Student: The target is the lysozyme inhibitor LprI-like N-terminal domain-containing protein from Bacillota, possibly just one domain of it: MKIAASKSYELWDAELNKIYGVLKQNLSKNEMEALKQKQRQWINYRDSQAEEAFNSVGRGTMGPLLEMETKASLTKDRCYELVDLYMK

The starting nanobody, numbered sequentially, is: DVQLVESGGGLVQPGGSLRLSCAASGRTFSNYYMGWFRQAPGKEREFVVAIRPDGTTLDAVSLEGRFTISRDNAKNTVYLQINSLRPEDTAVYYCASRLRFSRSGGFREKNFDYWGQGTLVTVSS

Modelled complex:
């Protein structure tokens, strides 16, 4: 369960990095600087939500699983967000 | 579970500004993405801006930063500040919400679960 969630996160993180690389090539300098700031904000949001998910349950295997599932889900969502916002 | 009521629409001149409000009631507001969509006559509803539970924002790039969203979690209220209004901004503006995760991802109409009735903004000379 945690290994599958970790693999899901890794796959979506790789996809996010590909999308970001495409945007780096296509956006103006000013647009890319704005995106960098939004990406920093999003990373803080992702990690805060994953920590909240970890802390929502008692000790055992559920906390790390929920944390990783949350990171995977938010990373997937961010991929679609960037496509919708920048790649219509 | 969540009820959304927009206000603040009206008639404005080009170059003017307007502030829309969206009052939310029902479930905990703090777990929701809140967003604004608009629908011009004869067009499909389109995404404008959204704000995450932590206050970070997502903007449609085509709107050139003229639209600013904010939220007041204590008042369960979301605001949309619209500046430098243009005739093409004439539309019904809808407040919408979704949980922090989308099954499909993104900020399309189908990704939002709750909608307000809309408030009309008319920009005319």
């Amino acid at each position: 369960m945690k290994i599958a969630a970790s693999k899901s996160y890794e796959l979506w993180d790789a996809e996010l990095n590909k999308i970001y690389g495409v945007l780096k090539q296509n956006l103006s300098k000013n647009e890319m600087e704005a995106l960098k700031q939004k990406q920093r904000q999003w990373i803080n949001y992702r990690d805060s939500q994953a920590e909240e998910a970890f802390n929502s349950v008692g000790r055992g295997t559920m906390g790390p699983l929920l944390e990783m599932e949350t990171k995977a889900s938010l990373t997937k969502d961010r991929c679609y967000e960037l496509v919708d916002l920048y790649m219509k | 579970d969540v009820q959304l009521v927009e206000s603040g629409g009206g008639l404005v001149q080009p170059g003017g500004s307007l502030r829309l409000s969206c009052a939310a009631s029902g479930r905990t507001f703090s777990n929701y993405y809140m967003g604004w969509f608009r629908q011009a006559p004869g067009k499909e509803r389109e995404f404008v801006v959204a704000i995450r539970p932590d206050g970070t924002t997502l903007d449609a790039v085509s709107l050139e930063g003229r639209f600013t969203i904010s939220r007041d979690n204590a008042k369960n209220t979301v605001y949309l500040q619209i500046n430098s209004l243009r005739p093409e901004d004439t539309a019904v503006y809808y407040c919408a919400s979704r949980l922090r995760f989308s099954r499909s991802g993104g900020f399309r109409e189908k990704n939002f679960d709750y909608w307000g009735q809309g408030t009309l903004v008319t920009v005319s000379s």

Tutor: All structures and binding effects here are computational predictions, not experimental measurements.

Student: What does swapping the nanobody's T57S/F107Y do?

Tutor: It is predicted to impair binding severely. T57 in CDR2 hydrogen-bonds to the target's K38, while F107 in CDR3 rests against target E81 and makes a backbone hydrogen bond to D84. The variant has no reliable pose, and either swap could be responsible.

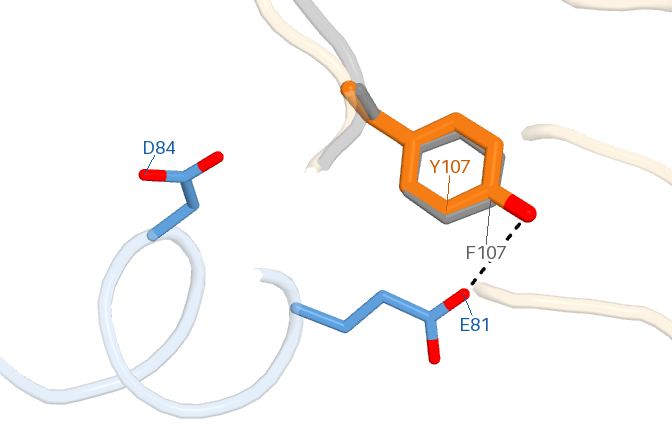
F107Y near target E81 and D84, with the old side chain gray, the new one orange and target residues blue. The close-ups each come from a single predicted structure, whose polar contacts are dashed; only those that persist from model to model count as bonds in the text.

Student: What about F101P/G106L, both in CDR3?

Tutor: That is a far poorer predicted binder, with uncertain placement. F101 lies against target S73 and L74, and G106's backbone hydrogen-bonds to target D77. Losing an aromatic ring or crowding a glycine site could each disturb the loop.

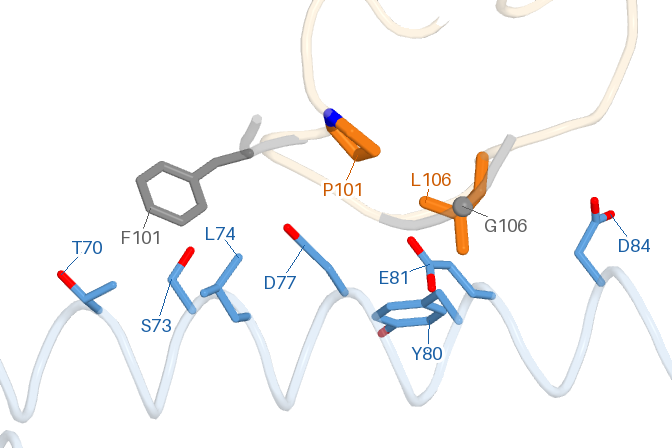
F101P/G106L with target S73, L74 and D77.

Student: And R100Y/S104Y in the same loop?

Tutor: The pair is predicted to be very harmful. R100 has a hydrogen bond to target Q49 and a salt bridge to E52, which neutral tyrosine cannot reproduce. S104 only grazes target Y80. The new contacts cannot be assigned with confidence.

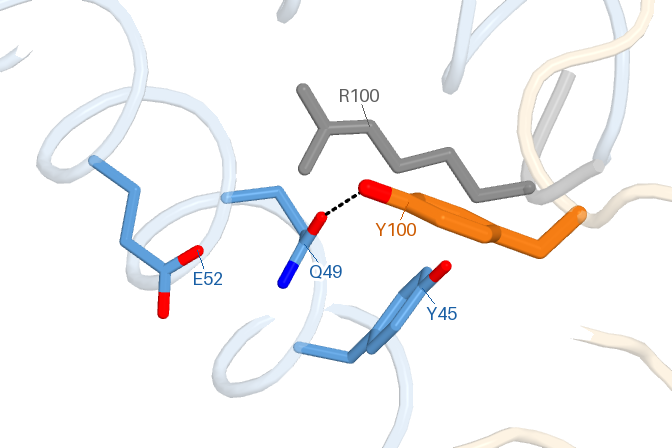
R100Y beside target Y45, Q49 and E52.

Student: How does D54S/G106R fare?

Tutor: It is a much poorer predicted binder and finds no convincing pose. D54 in CDR2 sits against target Y45. Arginine at 106 might seem suited to the nearby target acids, but there may be no room for it. The swaps' effects cannot be separated.

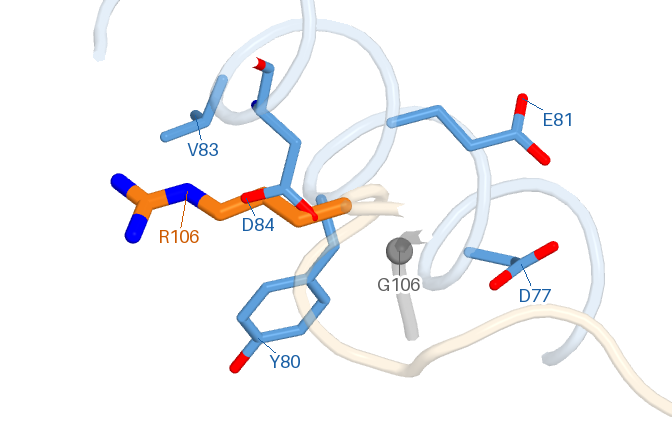
G106R laid onto the earlier design's pose, near target D77, E81 and D84.

Student: What if R100Y comes alone?

Tutor: It is predicted to be harmful, though less so than with S104Y, and the pose is again doubtful. A rigid ring probably substitutes badly for the flexible, positive side chain reaching target Q49 and E52.

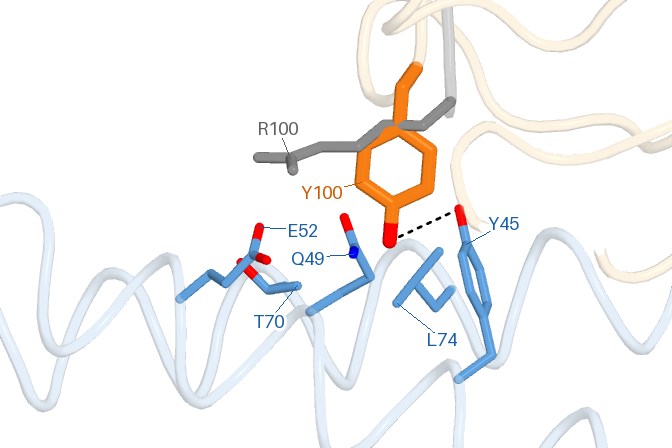
R100Y with target Q49, E52 and L74.

Student: What happens with R98L/G105R in CDR3?

Tutor: This design is predicted to impair binding greatly. Leucine cannot keep R98's salt bridge to target D77, and arginine adds bulk where G105 just brushes target D77 and Y80. With no trustworthy pose, either explanation remains possible.

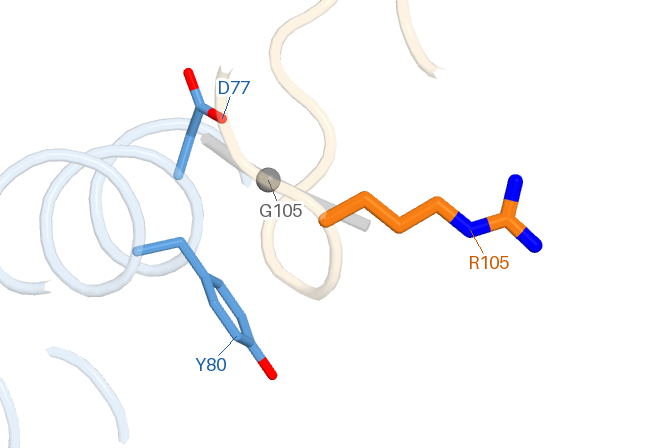
G105R laid onto the earlier design's pose, beside target D77 and Y80.

Student: And T56V in CDR2?

Tutor: That is predicted to be very harmful, leaving the pose unresolved. T56 leans on target Q41. Valine has nearly the same shape but lacks the hydroxyl, so polarity may matter here, although the contacts alone don't explain such a large effect.

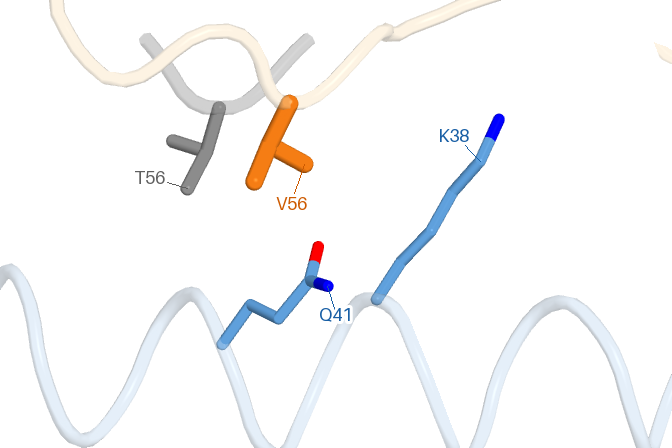
T56V near target K38 and Q41.

Student: What does S102R do in CDR3?

Tutor: It gives a poorer predicted binder. S102 hardly reaches target D77. Arginine could in principle pair with that acid, but no dependable pose emerges, so a nearby opposite charge seems insufficient.

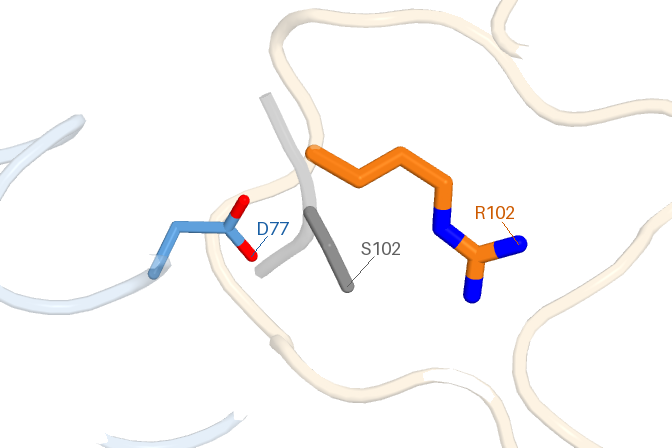
S102R beside target D77.

Student: How about T56S/G105P?

Tutor: This pair is predicted to improve binding and becomes the working design. S56 keeps a hydroxyl and the contact with target Q41. P105 settles against target D77 and Y80, which glycine only skimmed. Proline may add contact surface and steady the loop, though neither swap is isolated.

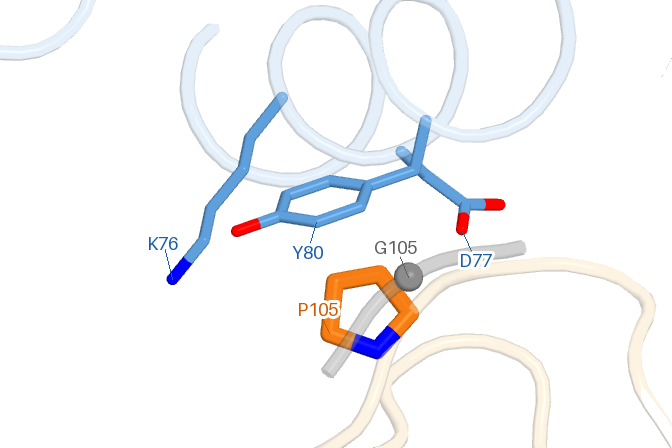
G105P with target K76, D77 and Y80.

Student: What does R100Y do on this background?

Tutor: Here it is predicted to be severely harmful, with no credible pose. In the working design, R100 touches and hydrogen-bonds to target Q49 without the E52 salt bridge, so tyrosine's problem probably goes beyond losing that charge pair.

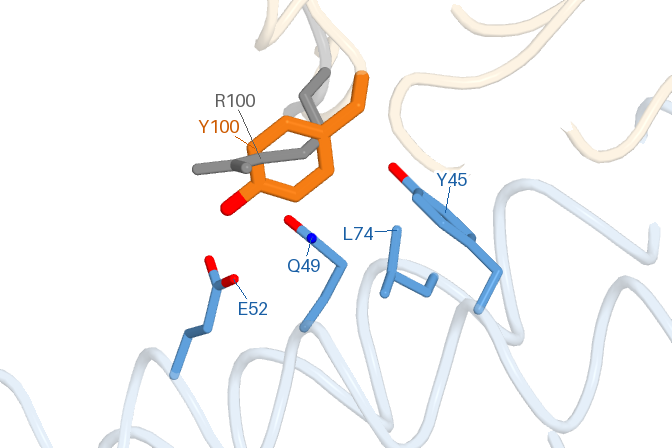
R100Y near target Y45, Q49 and E52.

Student: And T57N?

Tutor: It makes a far poorer predicted binder, whose position is uncertain. T57 hydrogen-bonds to target K38. Asparagine can also form hydrogen bonds, so threonine's particular shape and reach may be what counts.

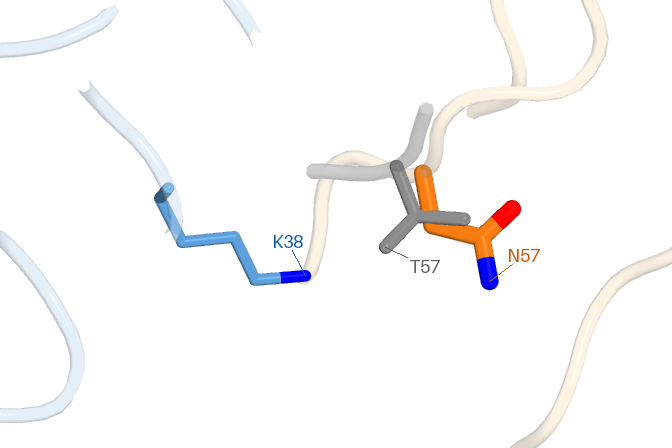
T57N beside target K38.

Student: What about R108Y in CDR3?

Tutor: That swap is predicted to impair binding sharply. R108 lies against target D84 and K88 and forms a salt bridge with D84. Tyrosine removes the like-charge pairing with K88 but retains only packing on D84, and the nanobody's F101 loses contact with target S73. Those losses appear to outweigh any relief from repulsion.

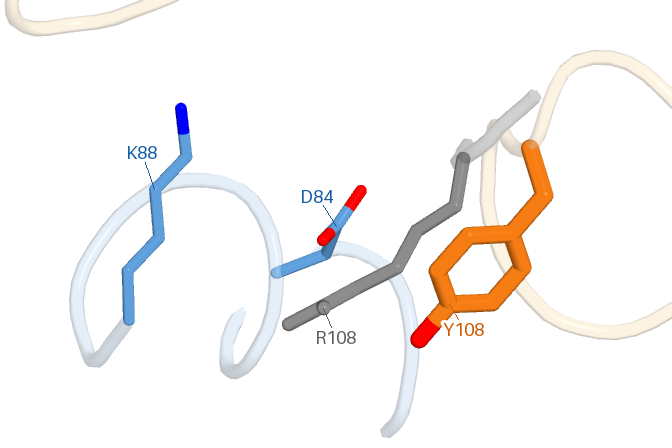
R108Y with target D84 and K88.

Student: How does F101P/R108L turn out?

Tutor: It is predicted to be very harmful, and cannot be placed reliably. It removes both the ring covering target T70, S73 and L74 and the charge paired with target D84. Either loss could matter.

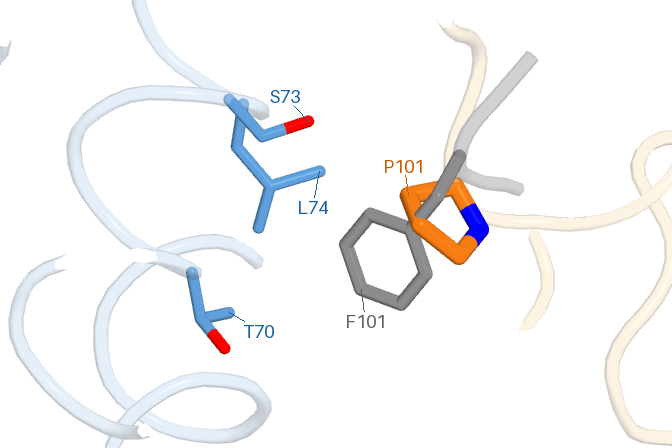
F101P laid onto the earlier design's pose, near target T70, S73 and L74.

Student: And R52L/P53W in CDR2?

Tutor: The result is a much poorer predicted binder without a clear pose. R52 lies along target W42 and Y45 and forms a salt bridge with E81, despite the target's positive R78 nearby. P53 also meets Y45. Leucine gives up the charge, and tryptophan may be too large.

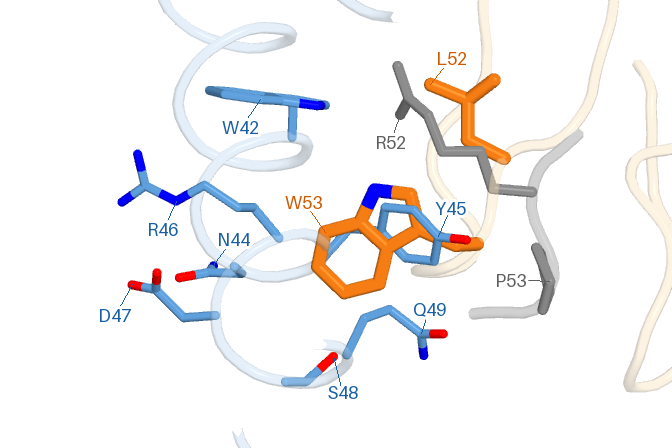
R52L/P53W laid onto the earlier design's pose, near target W42, Y45 and Q49.

Student: What does F107L do?

Tutor: It is predicted to improve binding greatly and joins the working design. L107 keeps the contact with target E81 and the backbone hydrogen bond to D84, and adds packing on L85. A branched aliphatic side chain seems to fit this hydrophobic spot better than a ring. The nanobody's Y33 also gains a hydrogen bond to E81, while its S56 and F101 ease away from target Q41 and S73, respectively.

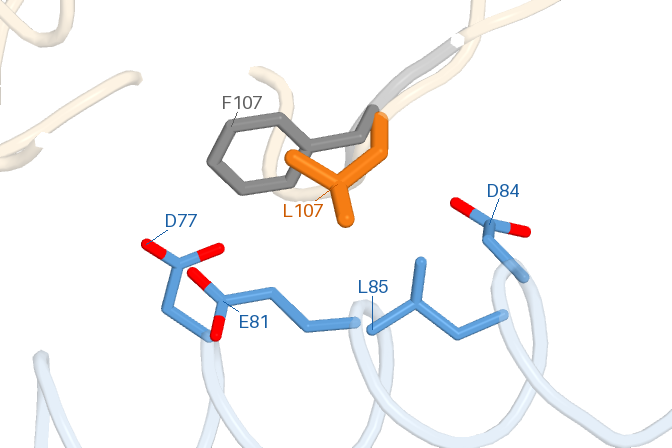
F107L with target E81, D84 and L85.

Student: What about T57D/G106K?

Tutor: Together they are predicted to be very harmful. The new charges look complementary to target K38 and D77, yet no reliable pose results. They may disrupt the hydrogen bonds that T57 and G106 already make to those residues.

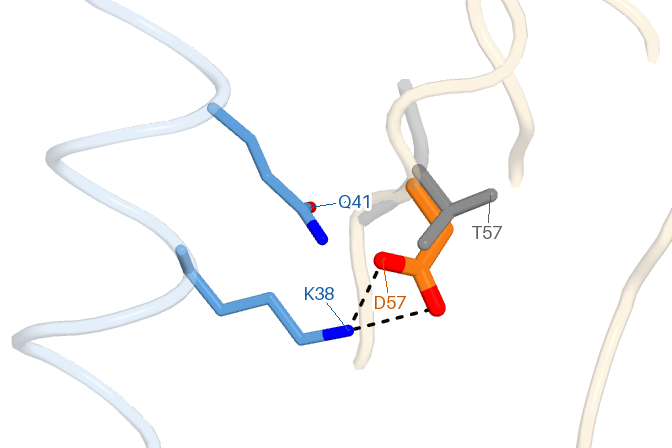
T57D near target K38 and Q41.

Student: And S56P?

Tutor: It is predicted to impair binding. Proline packs against target Q41 and Y45, which serine now scarcely meets, and the nanobody's F101 regains target S73. However, its Y33 loses packing on Y45 and a hydrogen bond to target D77, and its R52 leaves target W42. The local gain appears to cost better contacts elsewhere.

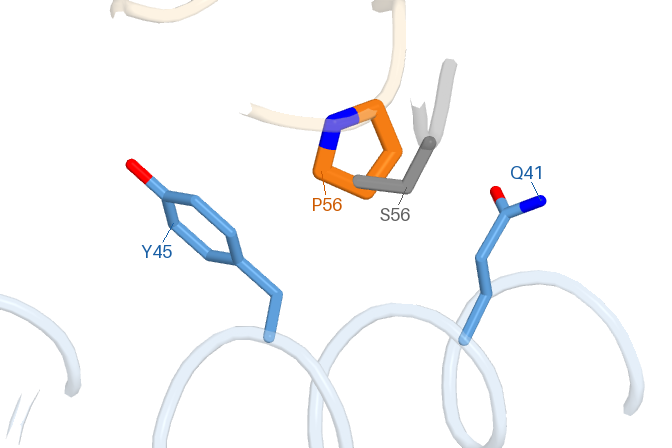
S56P beside target Q41 and Y45.

Student: How does Y33I/R100K fare?

Tutor: It is a better predicted binder and becomes the working design. Y33 in CDR1 touches target Y45 and hydrogen-bonds to D77 and E81, whereas isoleucine only grazes D77. K100 keeps the hydrogen bond to target Q49 and packs against it, but lacks the E52 salt bridge that R100 has in the preceding working design. The nanobody's F101 also gains contact with Q49. With so much lost, the contacts don't readily explain the improvement, and neither swap can take the credit alone.

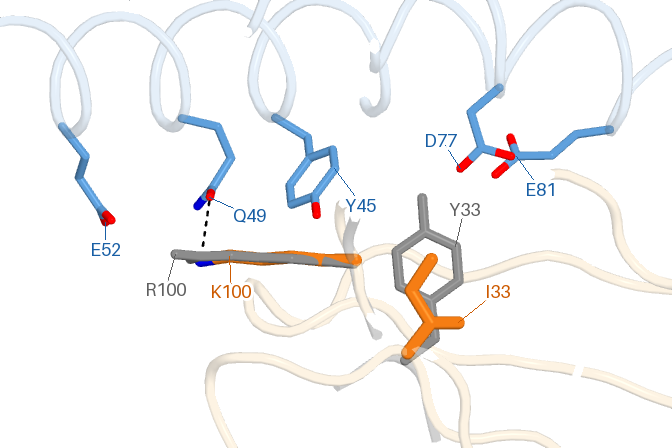
Y33I/R100K with target Y45, Q49, E52, D77 and E81.

Student: Which design is best overall?

Tutor: The one carrying Y33I/T56S/R100K/G105P/F107L is a far better predicted binder than the start, and its interface is modelled with confidence: DVQLVESGGGLVQPGGSLRLSCAASGRTFSNYIMGWFRQAPGKEREFVVAIRPDGSTLDAVSLEGRFTISRDNAKNTVYLQINSLRPEDTAVYYCASRLKFSRSPGLREKNFDYWGQGTLVTVSS

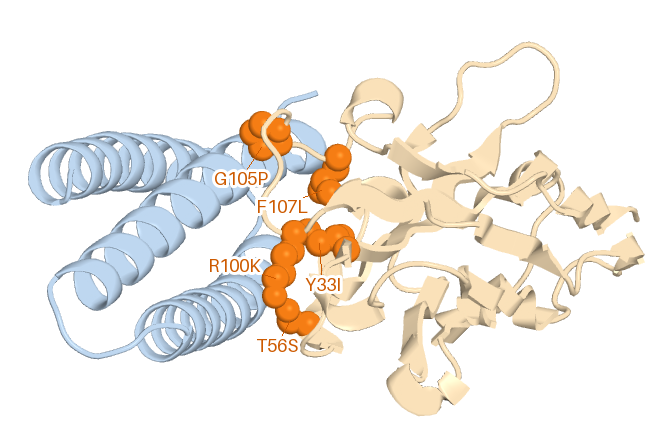
The whole final complex, with the target pale blue, the nanobody pale orange and side chains that differ from the start as orange spheres.

Student: What does this target want from a binder?

Tutor: The predictions favor positive side chains facing its acidic helical surface: nanobody R52 at target E81, R98 at D77, and R108 near D84, although that last salt bridge is absent from the final model. Target Q49 suits a long, flexible hydrogen-bond donor such as lysine at 100. Target K38 takes a hydrogen bond from the nanobody's T57 and a salt bridge from its D59.

For packing, they favor nanobody F101 against target Q49, T70 and L74, P105 against K76, D77 and Y80, and especially L107 against E81 and L85. The nanobody's residues 52 to 54 cover target Y45, its framework F47 and V61 meet L85 and Y86, and its backbone at 106 and 107 bonds to D77 and D84.

They argue against tyrosine at nanobody positions 100 and 108, arginine at 102, asparagine at 57, and valine or proline in place of a small polar residue at 56. Keeping G106 and F101 also looks prudent, though that evidence comes only from paired swaps.